The target is a cupredoxin family copper-binding protein from Alphaproteobacteria, possibly a single domain of it. Its site spans strands and loops, combining many acidic side chains with a patch of hydrophobic residues and histidines.

Target sequence: MAGADATAKIDNFTFEPATLTVKTGTTVTWINEDDIPHTVVATNKAFRSKALDTDDKFSFTFTTPGSYEYFCSLHPHMKATVVVQ

Starting antibody Fv: VH: DVQLQESGPSLVKPSQTLSLTCSVTGDSITNGVWSWIRKFPGNRLEYMGYVYDPGLTIYNPSLKSRISITRDTSKNQYYLDLNSVTTEDTATYYCANGGGEYWGQGTLVTVSA VL: DIVLTQSPATLSVTPGNSVSLSCRASQSVKYYLHWYQQKSHESPRLLIKYTSESLSGIPSRFSGSGSGTDFTLSINSVETEDFGMYFCQQRKGRFRTFGGGTKLEIK

Backbone model:
């Protein structure tokens, strides 16, 4: 698949994949596959979703290279990283 | 390797509270969804409810006034309390993780005078 | 409540033949539909998640399809160990529900 778009999932209180590597300019879309609300919030505040119910989506376009740790603000032990190259 | 094990009484009298324990090994119950499901005579499954971090619950609406699901993360156990039971609550009770990949072996609870 | 209606209630089949089990939802569950098998004296076993994703270790003769309100579990070349109960479950609504089940039995 061309590298301009990528998908991440929220399933069973886990962001999948735990580390997602993308090129600068990629839009990442998260889909909540849990029947519990979750959020997608960057530790450095670069992005923050509203609560995502089942099947809700959140997208963010990464324009600056770097490592972006993020978590669910409703369940702070849920953590993952997007690496932008 | 995740394992779940139900424990509790096999016989409960009408109007009493049915109380069961699920002991979990191989994973922490702090994260994820932890469920109670029952199977009635006649092979019907009913989702009773679940508990998730930080101790929030979702209950079957038909049970909401009688059911309580709680957890003790220090013991890695979670619990079912079903109040005011009748003979219609006779079933095999299962604990299971939220994804449905791991189930206990089930425990038959009979409600009878 | 999202009601799942499974049909037929009982399905008799000779081993080696193929069958399809139906699950219909009272409102759309998109692809958030899962299938379980339960044999006599055993706990339920998750076969298919998210309509069509097989769990590790599930024989390839099991497959799932459908979307929205109409879903099918297919078993190609039924084997004797496949007899038992089959349940669909939805996880789209706030509260999870099971279908009433289909009993697969030897003809």
């Amino acid at each position: 698949m061309a590298g301009a778009d990528a998908t991440a999932k929220i399933d069973n209180f886990t962001f999948e994949p735990a580390t997602l590597t993308v090129k600068t300019g990629t839009t990442v879309t998260w889909i909540n596959e849990d029947d519990i609300p979750h959020t997608v919030v960057a530790t450095n505040k670069a992005f923050r979703s509203k609560a995502l119910d089942t099947d809700d989506k959140f997208s963010f376009t990464f324009t600056t290279p770097g490592s972006y740790e993020y978590f669910c603000s409703l369940h702070p032990h849920m953590k993952a990283t997007v690496v932008v190259q | 390797d995740v394992q779940l094990q139900e424990s509790g009484p096999s016989l409960v009298k009408p109007s009493q509270t049915l109380s069961l324990t699920c002991s979990v090994t191989g994973d922490s119950i702090t994260n994820g969804v932890w469920s109670w499901i029952r199977k009635f005579p006649g092979n019907r499954l009913e989702y009773m409810g679940y508990v998730y971090d930080p101790g929030l619950t979702i209950y079957n609406p038909s049970l909401k006034s009688r059911i309580s699901i709680t957890r003790d993360t220090s013991k890695n156990q979670y619990y079912l309390d079903l109040n005011s039971v009748t003979t219609e609550d006779t079933a095999t009770y299962y604990c299971a993780n939220g994804g449905g990949e791991y189930w206990g072996q089930g425990t038959l609870v009979t409600v009878s005078a | 409540d999202i009601v799942l209606t499974q049909s037929p209630a009982t399905l008799s089949v000779t081993p080696g033949n193929s069958v399809s089990l139906s699950c219909r939802a009272s409102q759309s569950v998109k692809y958030y539909l899962h299938w379980y098998q339960q044999k006599s004296h055993e706990s339920p076993r998750l076969l298919i998640k998210y309509t069509s994703e097989s769990l590790s270790g599930i024989p390839s003769r099991f497959s799932g399809s459908g979307s929205g309100t109409d879903f099918t579990l297919s078993i190609n070349s039924v084997e004797t160990e496949d007899f038992g109960m089959y349940f669909c479950q939805q996880r789209k609504g706030r509260f999870r529900t099971f279908g009433g089940g289909t009993k697969l039995e030897i003809k």

All structures and binding effects here come from computation, not measurement. The binder's heavy and light chain residues carry the prefixes H: and L:, and target residues have none. Numbering is sequential along each chain.

Problem: H:Y50 hydrogen-bonds to D35 and rests against I36, H:D53 grazes H75 and H77, and L:G93 and L:R94 make no lasting contact. What is the likely effect of H:Y50->E/H:D53->T/L:G93->S/L:R94->L?

Solution: Likely a large loss in binding, so the starting design stays. No reliable pose emerges. A glutamate beside D35 may be repelled, though any of the four mutations could contribute.

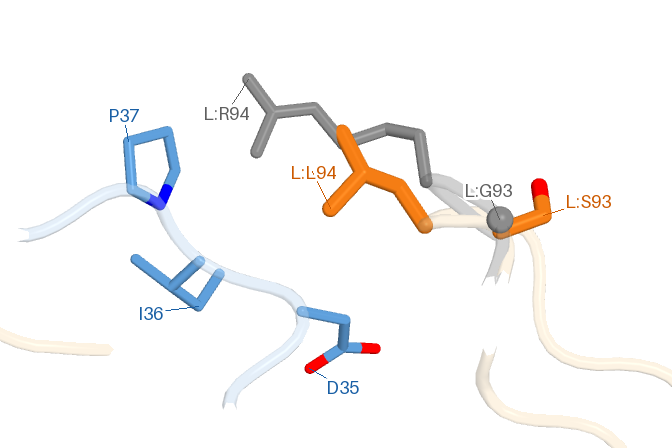
L:R94->L/L:G93->S laid onto the earlier pose near D35, I36 and P37, with old side chains gray, new ones orange and target residues blue. Throughout, dashed lines are the polar contacts of just the one model drawn; only those that persist from model to model count as bonds in the text.

Problem: H:N31 lies against H77, and L:K92 brushes T54 and D55. Assume H:N31->K/L:K92->Y is introduced. Is binding predicted to drop?

Solution: No, it is predicted to rise, and both mutations are kept. H:K31 still meets H77, while L:Y92 settles against T54. Elsewhere, H:D53 gains packing with H75, and L:Y31 with I31. The tyrosine ring may cover T54 better than a flexible lysine, but neither mutation is tested alone.

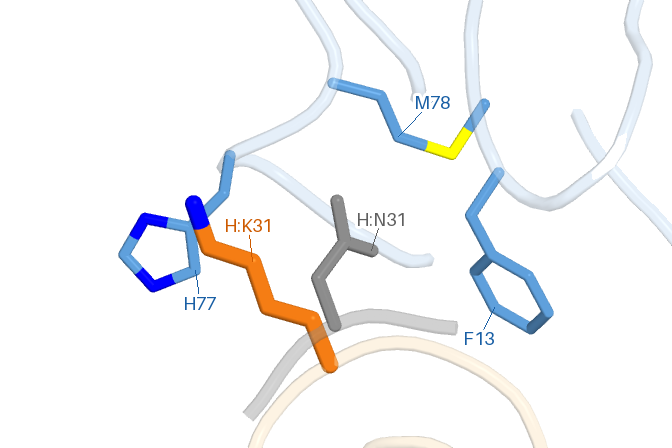
H:N31->K near F13, H77 and M78.

Problem: H:Y50 engages D35 and I36, while L:R91 only skims D35 and T54. Does H:Y50->F/L:R91->G weaken the interaction relative to the best design so far?

Solution: Yes, the predicted interaction is far weaker, and the variant is dropped. Its placement on the target is uncertain. Phenylalanine lacks the hydroxyl that bonds to D35, and glycine may loosen CDR-L3, but this pair cannot separate the two effects.

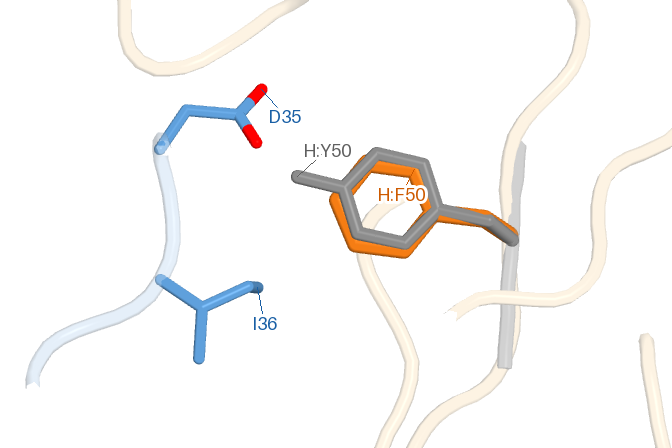
H:Y50->F laid onto the earlier pose beside D35 and I36.

Problem: H:L56 has no steady partner, and L:R91 lightly touches D35 and T54. What is the likely effect of H:L56->F/L:R91->K?

Solution: Likely a large loss in binding, so the pair is set aside. With no dependable pose, the contacts cannot explain why.

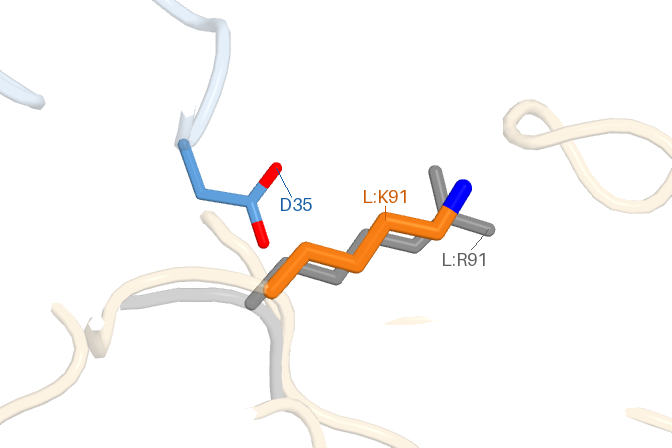
L:R91->K laid onto the earlier pose beside D35.

Problem: H:V33 sits against F13, and H:Y50 contacts D35 and I36. Assume H:V33->P/H:Y50->F is introduced. Is binding predicted to drop?

Solution: No, it is predicted to stay about level, and the best design so far is unchanged. H:P33 keeps F13, and H:F50 keeps I36 without the D35 hydrogen bond. New contacts with N12 and D35 may offset packing lost at H75, H77 and I31. The hydroxyl appears dispensable here, which casts suspicion on the earlier L:R91->G.

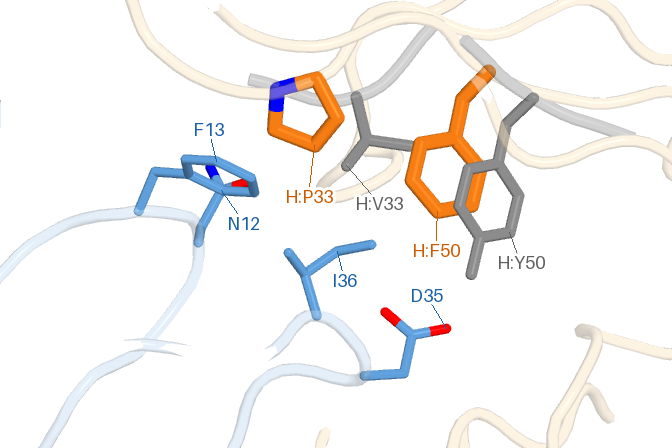
H:Y50->F/H:V33->P near N12, F13, D35 and I36.

Problem: H:Y50 contacts D35 and I36, and H:Y52 covers F13 and I36. L:Y32 lies across E33, T54 and D55, hydrogen-bonding to D55, while L:R96 forms a salt bridge with D35. Does H:Y50->H/H:Y52->D/L:Y32->F/L:R96->K weaken the interaction?

Solution: Yes, predicted binding falls sharply, and the variant is discarded. No clear pose forms. Aspartate beside hydrophobic residues and the missing L:Y32 hydroxyl are both plausible causes.

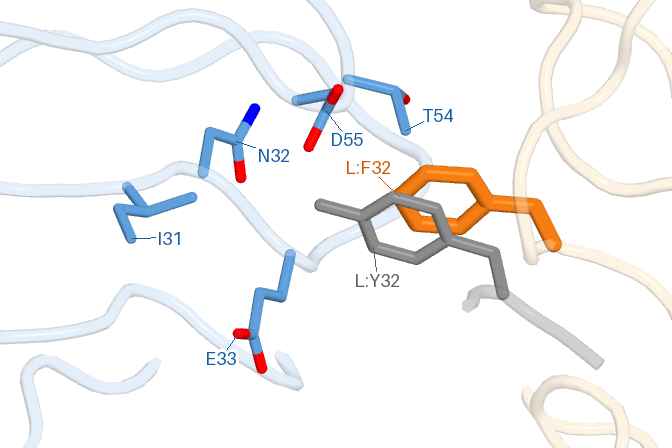
L:Y32->F near E33, T54 and D55.

Problem: L:Y92 rests on T54, and L:R96 pairs with the charge of D35. What is the likely effect of L:Y92->D/L:R96->I?

Solution: Likely a large loss in binding, so neither mutation is kept. The binder cannot be placed reliably. Removing a positive charge and adding a negative one probably suits this acidic surface poorly.

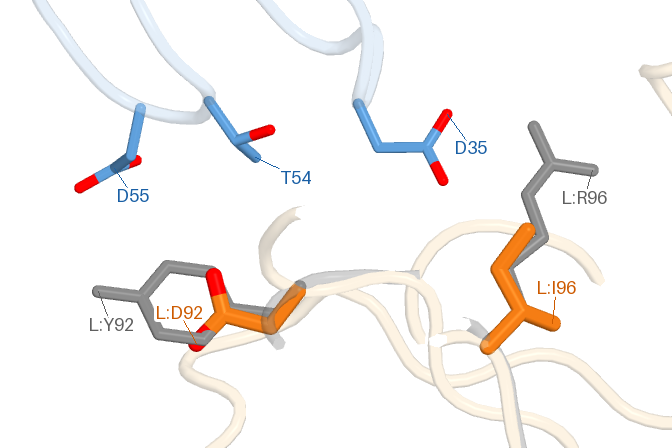
L:Y92->D/L:R96->I laid onto the earlier pose near D35, T54 and D55.

Problem: H:V33 touches F13, H:Y50 contacts D35 and I36, and H:D53 meets H75 through packing and a backbone hydrogen bond. Assume H:V33->P/H:Y50->F/H:D53->Y is introduced. Is binding predicted to drop?

Solution: No, it is predicted to rise, and all three mutations carry forward. H:P33 and H:F50 retain F13 and I36, respectively, while H:Y53 spreads over H75, P76 and H77. L:K49 also gains a salt bridge with D11. Since the first two mutations were about neutral together, H:D53->Y appears responsible in this setting, probably because its ring covers more of the histidine loop.

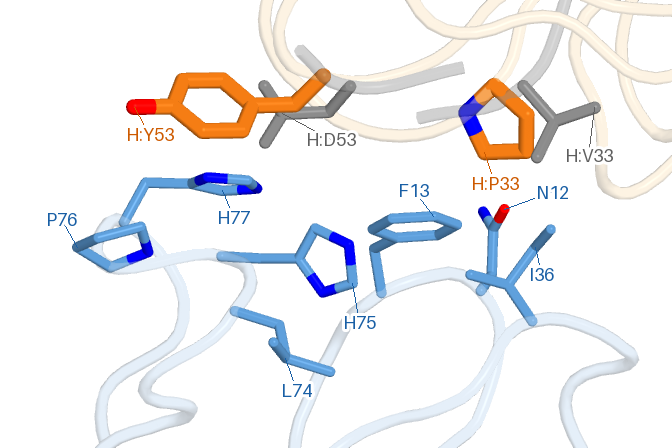
H:D53->Y/H:V33->P near F13, H75, P76 and H77.

Problem: H:G32 grazes F13 and H77, H:Y52 covers F13 and I36, and H:G98 brushes N12. L:Y50 lies against D11 and E33 and hydrogen-bonds to D11. Does H:G32->A/H:Y52->I/H:G98->A/L:Y50->S weaken the interaction?

Solution: Yes, the modelled interaction weakens greatly, and the variant is dropped. H:I52 keeps F13 and I36 and adds H75, but L:S50 and both alanines have no lasting contact, and L:Y31 loses E33. Serine is probably too short to replace the tyrosine, though the other mutations may share the blame.

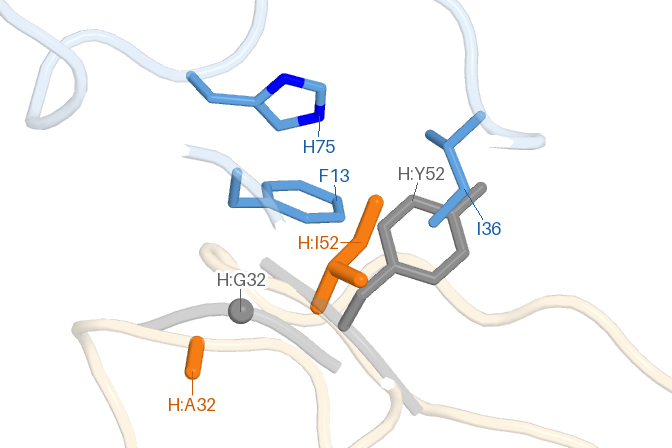
H:Y52->I/H:G32->A near F13, I36 and H75.

Problem: H:G32 skims F13 and H77, H:Y52 meets F13 and I36, H:I58 leans on I36, and L:K30 forms a salt bridge with D55. What is the likely effect of H:G32->I/H:Y52->W/H:I58->V/L:K30->R?

Solution: Likely a loss in binding, so the best design so far stands. H:W52 contacts F13 and H75 but leaves I36, which H:V58 scarcely reaches. H:I32 only brushes N12, and H:Y53 loses H75. L:R30 keeps the salt bridge but sits near the positive K57. Thinner coverage of I36 and charge repulsion may both matter.

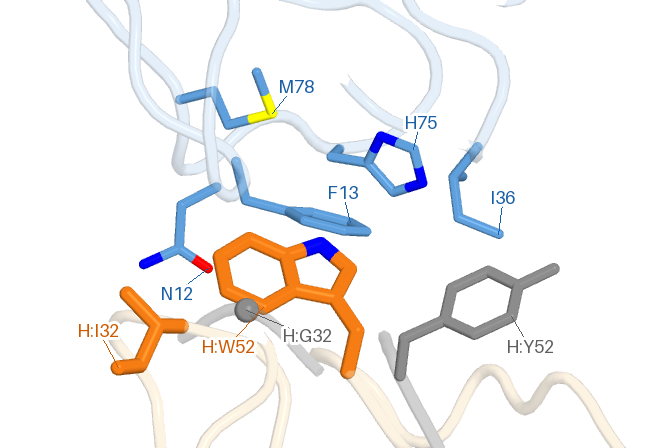
H:Y52->W/H:G32->I near N12, F13, I36 and H75.

Problem: H:G32 lightly touches F13 and H77, and L:Y92 rests on T54. Assume H:G32->P/L:Y92->P is introduced. Is binding predicted to drop?

Solution: Yes, it is predicted to drop steeply, and neither proline is kept. H:P32 gains packing with F13 and H:G99 a backbone hydrogen bond to N12, but L:P92 hardly reaches T54. Losing the aromatic ring, or constraining either loop with proline, may outweigh those gains.

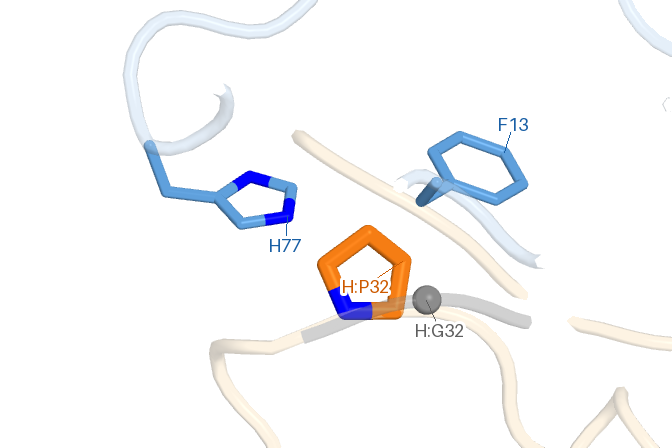
H:G32->P beside F13 and H77.

Problem: H:P33 sits against F13, while L:Y50 touches D11 and E33 and hydrogen-bonds to D11. Does H:P33->E/L:Y50->L weaken the interaction?

Solution: Yes, the predicted interaction is much weaker, and the variant is discarded. No trustworthy pose emerges. Glutamate probably fits poorly against F13, and a leucine side chain cannot hydrogen-bond to D11.

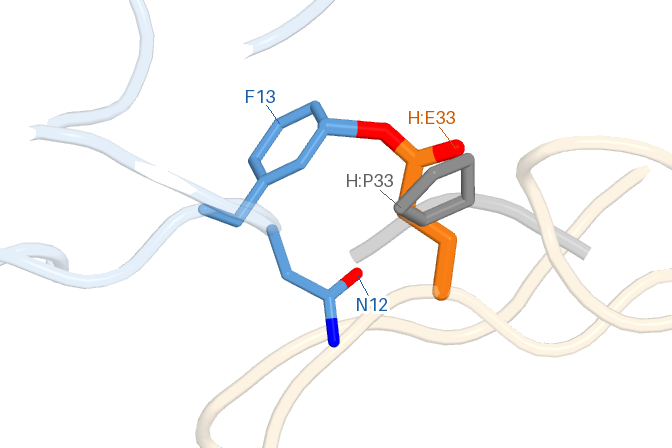
H:P33->E beside N12 and F13.

Problem: H:Y52 covers F13 and I36, and L:Y32 spans E33, T54 and D55, with a hydrogen bond to D55. What is the likely effect of H:Y52->L/L:Y32->L?

Solution: Likely a large loss in binding, so both tyrosines stay. The pose is unresolved. Leucine offers neither a flat ring nor a hydroxyl, which may matter particularly among the polar partners of L:Y32.

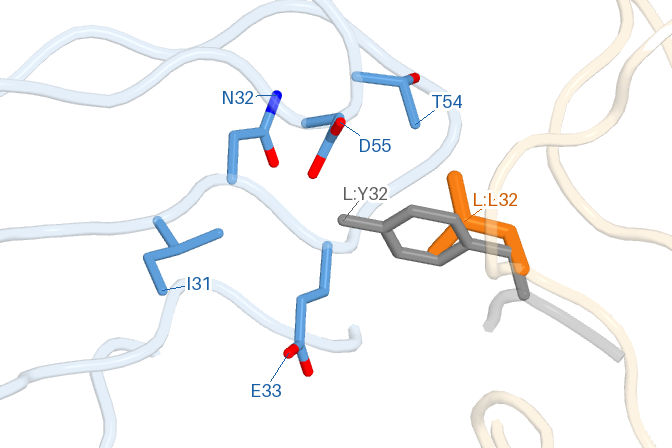
L:Y32->L near E33, T54 and D55.

Problem: H:L56 and L:F95 have no steady partners, H:I58 leans on I36, and L:R91 grazes D35 and T54. Assume H:L56->F/H:I58->S/L:R91->K/L:F95->L is introduced. Is binding predicted to drop?

Solution: No, it is predicted to rise, and all four mutations are kept. H:F56 nestles against F13, I36 and H75, while L:K91 makes a salt bridge with D11 and a hydrogen bond to N12. H:S58 only skims I36, and L:L95 has no stable contact. H:P33, H:F50 and H:P54 gain packing, while H:Y52 loses I36 and H:Y53 loses H75 and P76.

The new ring and salt bridge plausibly drive the gain, yet H:L56->F/L:R91->K fared very poorly earlier. Their value seems to depend on the two accompanying mutations, the three heavy chain mutations adopted in between, or both.

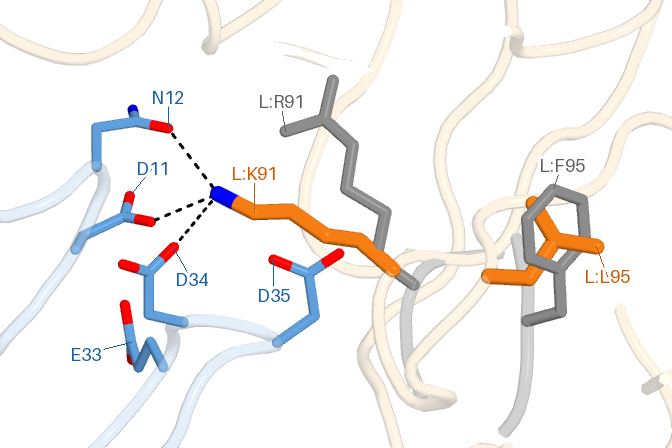
L:R91->K/L:F95->L near D11, N12 and D35.

Problem: L:K30 forms a salt bridge with D55, L:Y32 hydrogen-bonds to D55 and also covers E33 and T54, and L:G93 brushes D35. Does L:K30->S/L:Y32->F/L:G93->S weaken the interaction?

Solution: Yes, the computed interaction is far weaker, and the variant is dropped. L:S30 has no steady contact, L:F32 now lies against T7, K9 and E16, and L:S93 grazes K9. H:F56 also loses H75. Removing two polar links to D55 probably lets the binder shift.

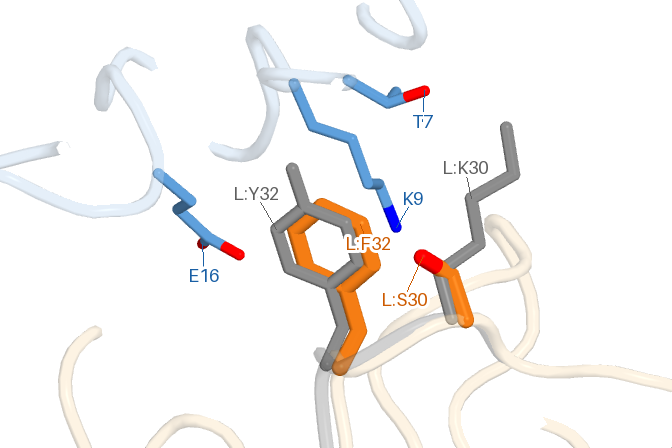
L:Y32->F/L:K30->S near T7, K9 and E16, with the old binder laid onto the new pose.

The best design overall is predicted to bind far better than the start. It carries H:N31->K/H:V33->P/H:Y50->F/H:D53->Y/H:L56->F/H:I58->S and L:R91->K/L:K92->Y/L:F95->L.

Final sequence: VH: DVQLQESGPSLVKPSQTLSLTCSVTGDSITKGPWSWIRKFPGNRLEYMGFVYYPGFTSYNPSLKSRISITRDTSKNQYYLDLNSVTTEDTATYYCANGGGEYWGQGTLVTVSA VL: DIVLTQSPATLSVTPGNSVSLSCRASQSVKYYLHWYQQKSHESPRLLIKYTSESLSGIPSRFSGSGSGTDFTLSINSVETEDFGMYFCQQKYGRLRTFGGGTKLEIK

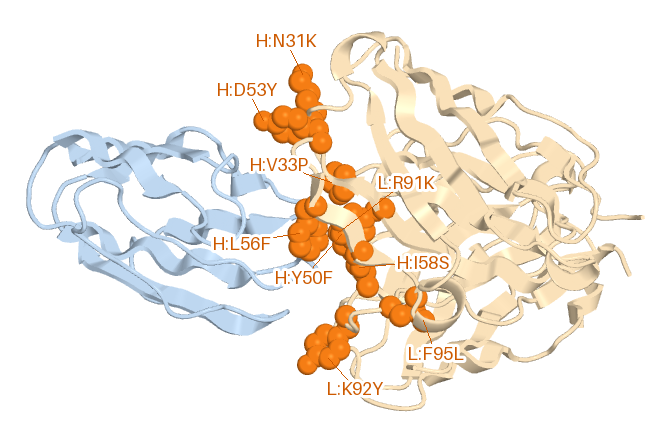
The final complex, with the target pale blue, the binder pale orange and side chains that differ from the start as orange spheres.

On the heavy chain, the predictions favor rings over the hydrophobic and histidine patch. H:F50, H:Y52 and H:F56 surround F13 and between them reach I36, H75 and M78. H:P33 fits against N12 and F13, while H:Y53 and H:P54 cover H77.

On the light chain, they favor positive charges facing the aspartates: L:K30 with D55, L:K91 with D11, L:R94 with D53 and L:R96 with D35. Tyrosines complete this side, with L:Y31, L:Y32 and L:Y50 hydrogen-bonding to E33, D55 and D11, respectively, and L:Y92 resting on T54.

The predictions disfavor adding acidic residues at the interface, removing those positive charges, replacing L:Y32, L:Y50 or L:Y92, and changing H:G32 or H:Y52. Because the mutations came in groups, these cautions are firmer for the combinations than for any single position.